An arginine stands out from a β-strand of the target, an S-protein homolog from Eucalyptus grandis, with acidic side chains nearby and a patch of valine, phenylalanine and alanine a little farther along the surface. A 73-residue minibinder is set against this site. Every structure described here is a computational model, and every statement about binding is inferred from such models without any measurement.

The target sequence is: MVDEPVVSVVSALPKGSQAMQIRCKRDGSTAAVIDQALSAGQGCSWAATEKALYRCEAVWARKFAAWEAFQPSRDAGQARVLWRVTEEGFFLRVNGTGWVRKAVWETE

The starting binder is: DPAREEAARASAAALREFGIEASDLYVLNVERDASGRPTVYQFRYDDADGRPWFARIEIDADGRITLKRRRIR

Backbone model:
């Protein structure tokens, strides 16, 4: 059992495009655990409380998204939870070998 | 952060011009013109029913405001 799962988000958006603005917080909290810009290739991470839900909100150009970046029912027991953000959406690393898209960008 | 607080106040004021009351308003991005004057706010807020939205406010040179918004799924 891992005391503090590490949740990571890496931008795989096109090189040279606008930075993605990302904010993540624990559900029910007013304070963000992440609030920053991510340029292509950059990442951010935080140590999650294993039984708490964390949601992220992001904007990139005229697109926006929100997704559950750490969900206890899905992610409990994982030492690392890794997200890759592309133009096609928000991909969660699974089984160490693959990616599953869990969220998509929406246009304004 | 004073700049973020100013952006939040301006975004809330802009929403009120459209008759929208908001809570938990948080500015995710600000764009500025060459003189440093804000021209775009992108933010999230909760409506009166507690439903979350993303919004974009564009401000022209005359101070006129265009609003686009969508619910967060």
């Amino acid at each position: 059992m891992v005391d503090e799962p590490v949740v990571s988000v890496v931008s795989a958006l096109p090189k040279g495009s606008q930075a993605m603005q990302i904010r993540c917080k624990r559900d029910g909290s007013t304070a963000a655990v992440i609030d920053q810009a991510l340029s292509a290739g950059q990442g951010c991470s935080w140590a999650a409380t294993e039984k708490a839900l964390y949601r992220c909100e992001a904007v990139w150009a005229r697109k926006f998204a929100a997704w559950e970046a750490f969900q206890p029912s899905r992610d409990a027991g994982q030492a690392r939870v890794l997200w890759r953000v592309t133009e096609e959406g928000f991909f969660l690393r699974v089984n160490g070998t693959g990616w599953v898209r869990k969220a998509v960008w929406e246009t304004e | 952060d004073p700049a973020r607080e100013e952006a939040a106040r301006a975004s809330a004021a802009a929403l009120r011009e459209f008759g929208i009351e908001a809570s938990d308003l948080y500015v995710l991005n600000v764009e500025r013109d060459a003189s440093g004057r804000p021209t775009v706010y992108q933010f999230r807020y909760d409506d009166a029913d507690g439903r979350p939205w993303f919004a974009r406010i564009e401000i022209d040179a005359d101070g006129r405001i265009t609003l686009k918004r969508r619910r967060i799924r």

The arginine is the target's Arg23. The binder meets it with Tyr26 and Leu28 on its first strand, while Arg44 on the second strand pairs with the target's Glu57. On the third strand, Phe54 lies against the target's Phe64 and its neighbours, and Arg56 pairs with the target's Glu108. From the helix, Arg4 forms a salt bridge with the target's Asp35. Each round makes substitutions in the incumbent, the best binder to that point, and compares the variant with it.

The first round combines Leu28Gln and Asn29Ala. The leucine rests against the target's Arg23 and Val59, and the asparagine against its Gln21. The variant is predicted to bind more weakly and is set aside. Its placement on the target is uncertain; a polar amide may be a poor neighbour for valine, though the shortened residue 29 could also contribute.

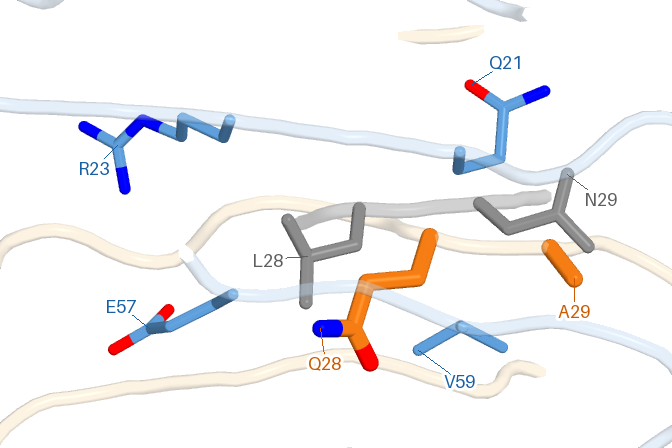
Leu28Gln and Asn29Ala near target Gln21, Arg23 and Val59, with old side chains gray, new ones orange and target residues blue. Each close-up shows one of several predicted models, with close polar atoms joined by dashes; only those that persist from model to model count as bonds in the text.

Arg56Met and Arg73Val follow. Arg56 pairs with the target's Glu108 but lies against its like-charged Arg62, while the terminal Arg73 only grazes its Glu106. Predicted binding is essentially unchanged, and the incumbent stays. Methionine still touches both neighbours, so relief from repulsion may offset the lost salt bridge. Val73 makes a backbone hydrogen bond with the target's Arg55.

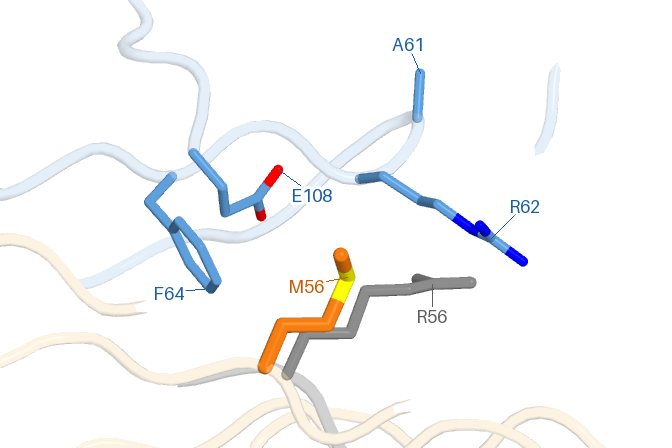
Arg56Met with target Arg62, Phe64 and Glu108.

Round three joins Tyr26Phe to Arg56Lys. Tyr26 leans on the target's Arg23 and Asp35 and hydrogen-bonds to the latter; Arg56 sits between its Arg62 and Glu108. Much weaker binding is predicted, with no reliable placement. Since position 56 has already accepted methionine, suspicion falls on the missing tyrosine hydroxyl, but the pair cannot be separated.

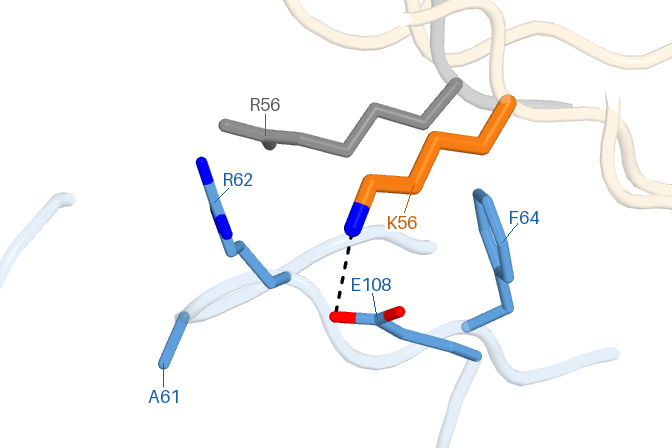
Arg56Lys with target Arg62, Phe64 and Glu108.

Arg44Gly removes a side chain that lies along the target's Glu57 and forms a salt bridge with it, close to its Arg23. This binder is predicted to bind far more weakly, and the model cannot settle on a complex. The ion pair is probably worth more than the nearby repulsion costs, although glycine may also destabilize the strand.

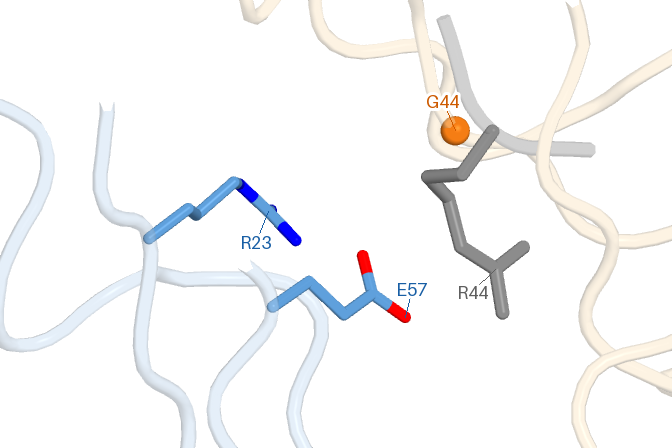
Arg44Gly with target Arg23 and Glu57.

Next come Gln42Phe and Phe54Asn. Gln42 touches the target's Val59 and hydrogen-bonds to its Ala61 backbone, while Phe54 covers its Glu57, Phe64, Ala65 and Ala66. The pair is predicted to bind more weakly. Phe42 reaches the target's Val59, Arg62 and Phe64, but Asn54 retains only Phe64. The new ring apparently fails to repay the lost coverage and hydrogen bond.

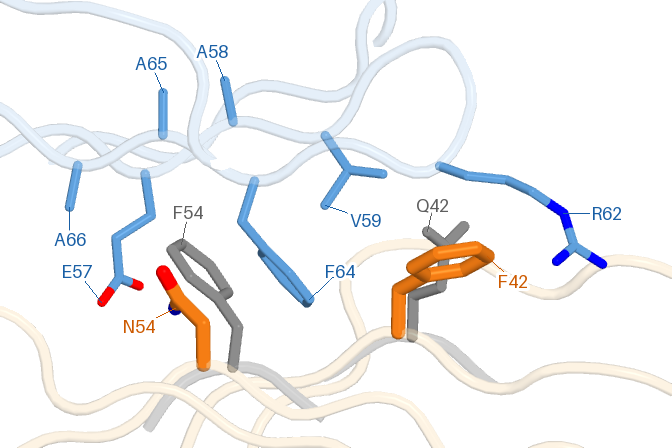
Gln42Phe and Phe54Asn with target Val59, Arg62, Phe64, Ala65 and Ala66.

In round six, Leu28Phe replaces the leucine that contacts the target's Arg23 and Val59. The variant is predicted to bind more tightly and becomes the incumbent. The ring keeps those partners and extends to the target's Gln21 and Glu57, while the binder's Asp24 gains salt bridges with the target's Arg23 and Lys25. A broad, flat side chain probably suits a surface made of valine and the hydrocarbon stems of polar residues.

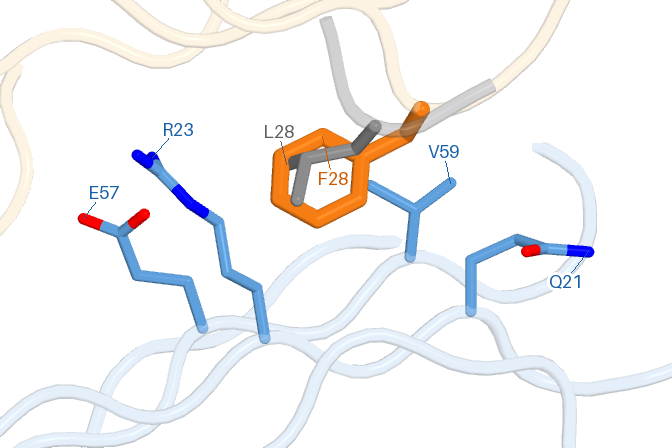
Leu28Phe with target Gln21, Arg23, Glu57 and Val59.

Arg44His exchanges the partner of the target's Glu57 for a shorter, mostly neutral ring. The prediction is of far weaker binding, and no dependable arrangement emerges. Histidine presumably lacks the reach and steady charge to maintain the salt bridge.

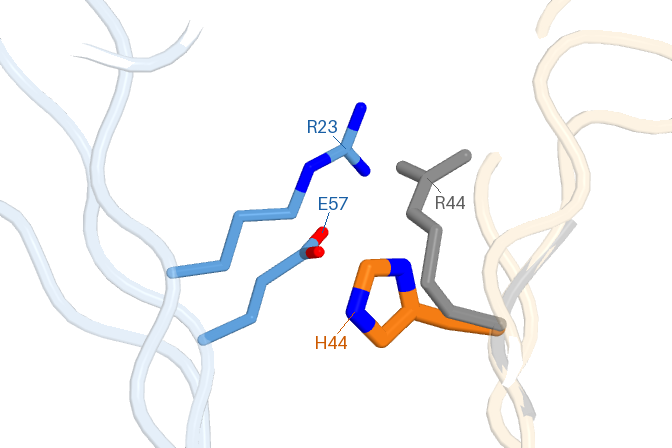
Arg44His overlaid on the incumbent's pose, with target Arg23 and Glu57.

Round eight pairs Ser11Ala, at a helix position without steady target contact, with Tyr26His, at the ring touching the target's Arg23 and Asp35. The result is predicted to bind far more tightly, and both substitutions are carried forward. His26 still rests on Arg23 and hydrogen-bonds to Asp35, and the binder's Gln42 gains a hydrogen bond to the target's Glu108. The smaller ring may fit better, or alanine may steady the helix; neither is tested alone.

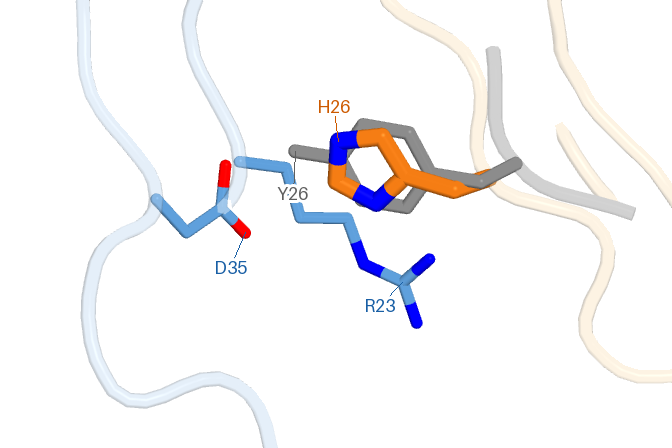
Tyr26His with target Arg23 and Asp35.

Arg44Met and Arg73Pro alter, respectively, the salt bridge to the target's Glu57 and a marginal contact with its Arg55. This variant is expected to bind much more weakly, and its position is unresolved. Methionine offers length without charge, which fits a need for the ion pair, though proline may share the blame.

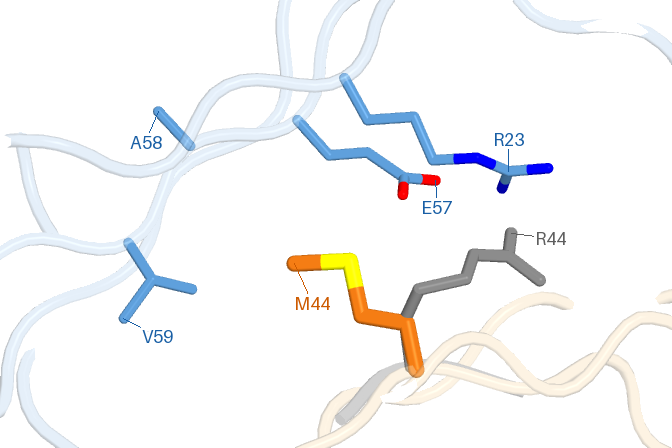
Arg44Met with target Arg23, Glu57 and Val59.

The tenth round brings His26Glu and Arg73Trp. His26 links the target's Arg23 and Asp35, and Arg73 just brushes its Arg55. Binding is predicted to be far weaker, again without a trustworthy complex. Glutamate would set a negative charge against Asp35, and the bulky terminal tryptophan could be a separate liability.

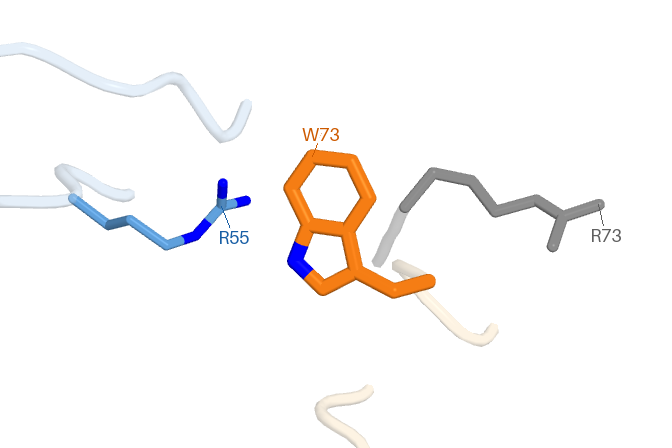
Arg73Trp overlaid on the incumbent's pose, with target Arg55.

Asp24Tyr and Glu58Asp both change acidic residues: Asp24 pairs with the target's Arg23 and Lys25, and Glu58 with its Arg62. Together they are predicted to bind far more weakly, and the docking is uncertain. Tyrosine cannot form the loop's salt bridges, and the shorter aspartate may fall short of Arg62.

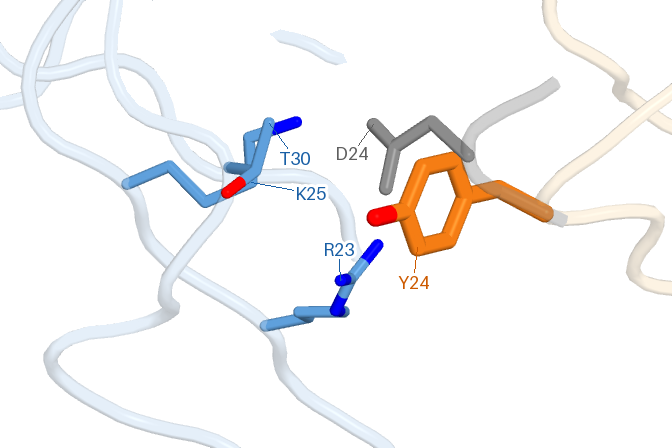
Asp24Tyr with target Arg23, Lys25 and Thr30.

Round twelve introduces Gln42Leu and Arg70Phe. Gln42 hydrogen-bonds to the target's Glu108 and Ala61 backbone, and Arg70 lies on its Phe64. The variant is predicted to bind about as tightly as the incumbent, which is retained. Leu42 touches the target's Arg62 and Phe64, and Phe70 its Phe64 and Glu108, so nonpolar contact seems to compensate for the hydrogen bonds.

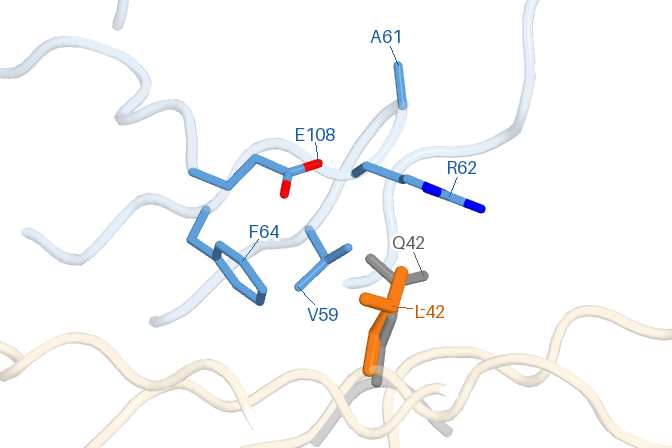
Gln42Leu with target Ala61, Arg62, Phe64 and Glu108.

Glu31Ala and Phe43Leu concern strand residues that have no steady contact with the target. This binder is predicted to bind more tightly and takes over as incumbent, with both substitutions. Neither new residue engages the target, so the contacts do not explain the gain; an effect on the binder's own fold is possible.

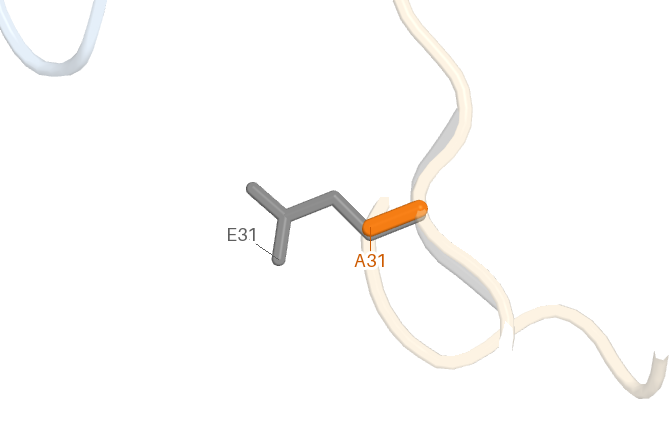
Glu31Ala, with no target residue near enough to be drawn.

Arg56Ile and Glu58Ile are then made together. Arg56 touches the target's Arg62 and pairs with its Glu108, whereas Glu58 now only skirts Arg62. Weaker binding is predicted. Ile56 touches Glu108 alone, Ile58 stays marginal, and the binder's Gln42 loses its hydrogen bonds. Short, branched isoleucine may fill position 56 less well than arginine or methionine, although the effect is not isolated.

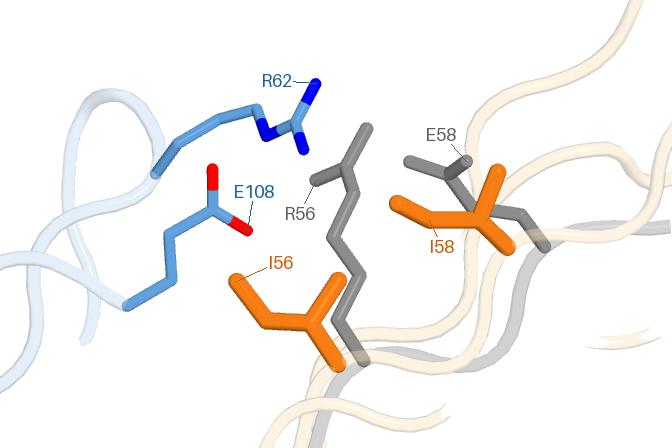
Arg56Ile and Glu58Ile with target Arg62 and Glu108.

In round fifteen, His26Gln and Phe54Met replace two rings, one spanning the target's Arg23 and Asp35, the other covering its Glu57, Val59, Phe64 and Ala65. The variant is predicted to bind much more weakly. Gln26 hydrogen-bonds to Arg23 and Asp35 but no longer lies against the arginine, and Met54 keeps only Val59 and Phe64. Lost flat surface at either position may be responsible, and hydrogen bonding at 26 does not rescue the pair.

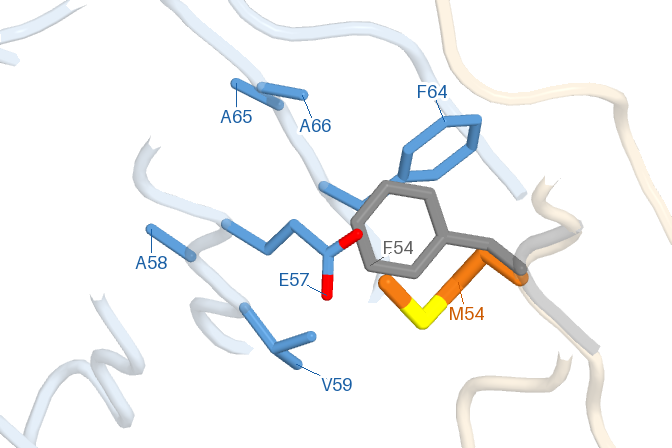
Phe54Met with target Glu57, Val59, Phe64 and Ala65.

Thr39Val changes a residue with no lasting target contact, and Arg70Lys one that rests on the target's Phe64. The prediction hardly moves, so neither is adopted. Lysine preserves that contact and hydrogen-bonds to the target's Thr107 backbone, suggesting that either long side chain serves here.

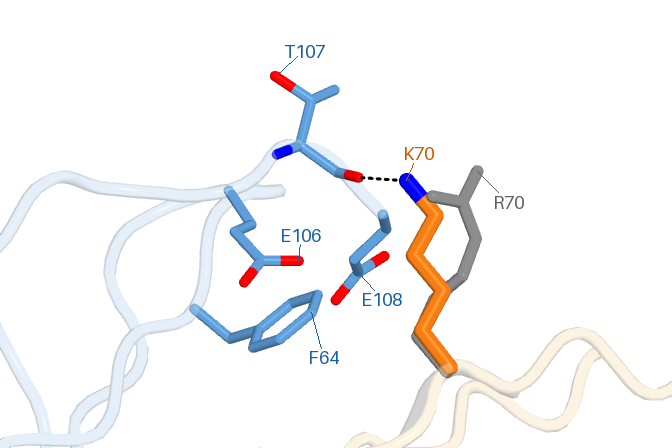
Arg70Lys with target Phe64, Thr107 and Glu108.

Arg73Phe is tried alone, at a terminus that scarcely reaches the target's Glu106. It is predicted to bind far more weakly. The ring settles against the target's Arg55, Ala66, Trp67 and Glu68, but the whole binder shifts: Arg4 loses the target's Asp35, His26 its Arg23, and Phe28 its Gln21. The new patch appears to draw the binder away from more valuable contacts.

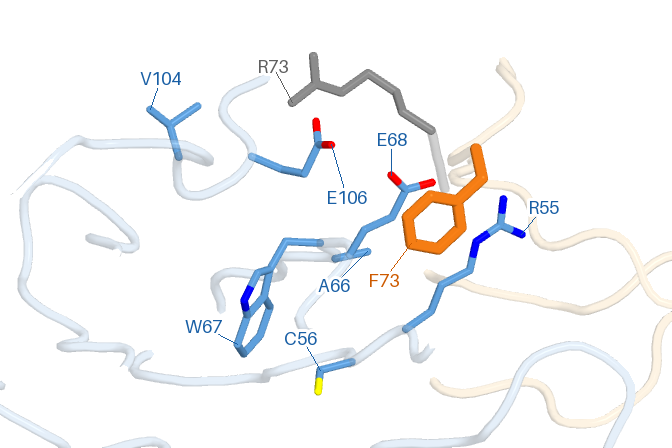
Arg73Phe with target Arg55, Ala66, Trp67 and Glu68.

Arg44Gln puts a neutral amide in place of the arginine paired with the target's Glu57. Far weaker binding is predicted. Glutamine still touches Glu57 but forms no salt bridge, and the binder's Asp24 loses its pairing with the target's Arg23 and Lys25. As with glycine, histidine and methionine, the missing positive charge is the simplest explanation.

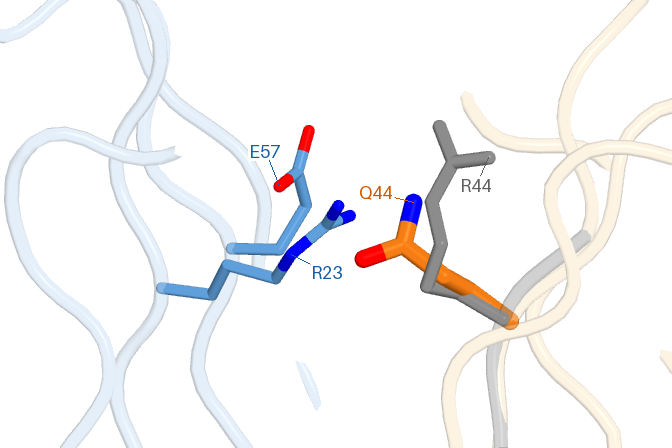
Arg44Gln with target Arg23 and Glu57.

Round nineteen combines Gln42Lys and Phe54His. Gln42 bonds to the target's Ala61 backbone and Glu108, and Phe54 covers its Glu57, Val59, Phe64 and Ala65. Predicted binding is about the same, and the incumbent stands. Lys42 keeps the backbone bond, while His54 rests on Phe64 and Glu108 and hydrogen-bonds to the latter. The binder's Lys68 also engages Glu108, and these gains may balance the reduced nonpolar coverage.

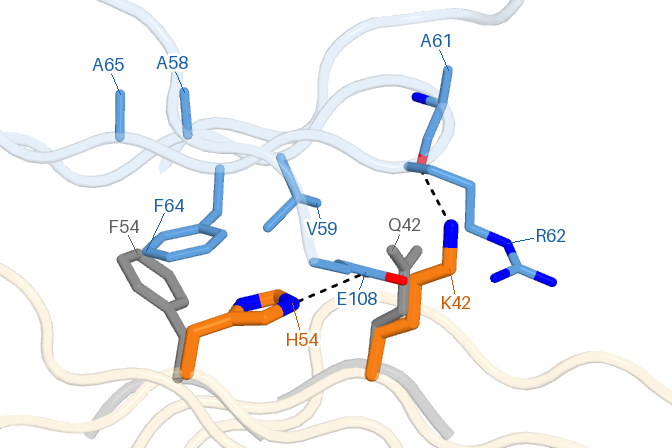
Gln42Lys and Phe54His with target Ala61, Phe64 and Glu108.

The best design overall is the one from round thirteen, carrying Ser11Ala, Tyr26His, Leu28Phe, Glu31Ala and Phe43Leu. It is predicted to bind far more tightly than the starting binder, with a confidently modelled interface.

Its sequence is: DPAREEAARAAAAALREFGIEASDLHVFNVARDASGRPTVYQLRYDDADGRPWFARIEIDADGRITLKRRRIR

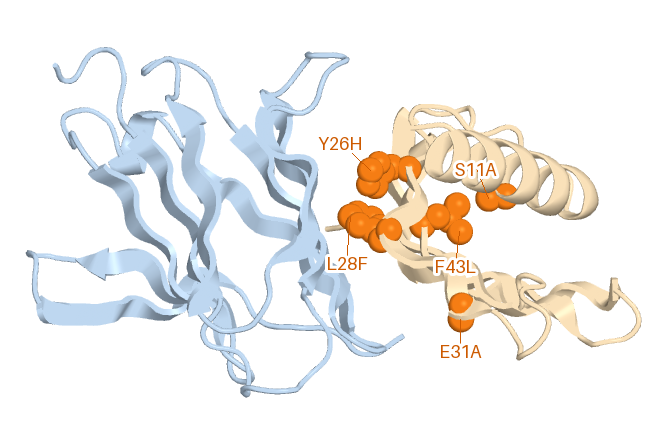
The final complex, with the target pale blue, the binder pale orange and side chains that differ from the start as orange spheres.

The predictions favor a binder organized around the target's Arg23 and Glu57. The clearest preferences, each supported by single substitutions, are arginine at binder position 44 to pair with Glu57 and phenylalanine at 28 to cover the target's Gln21, Arg23, Glu57 and Val59. Evidence from paired substitutions points to a hydrogen-bonding ring at 26, preferably histidine, between the target's Arg23 and Asp35, and an acid at 24 facing its Arg23 and Lys25. The binder's Arg4 also pairs with Asp35, though it is never varied.

Around the target's Phe64 and Glu108 the models allow more latitude. They favor a ring at binder position 54 and a long side chain such as arginine or methionine at 56, while 42 and 70 accept both polar and nonpolar residues in the combinations tried. They weigh against a neutral residue at 44, a bulky aromatic at 73 and, less certainly, an acid at 26, a polar residue at 28 or a small one at 54. Additional contact is favored only where it leaves the binder seated on the Arg23 side of the site.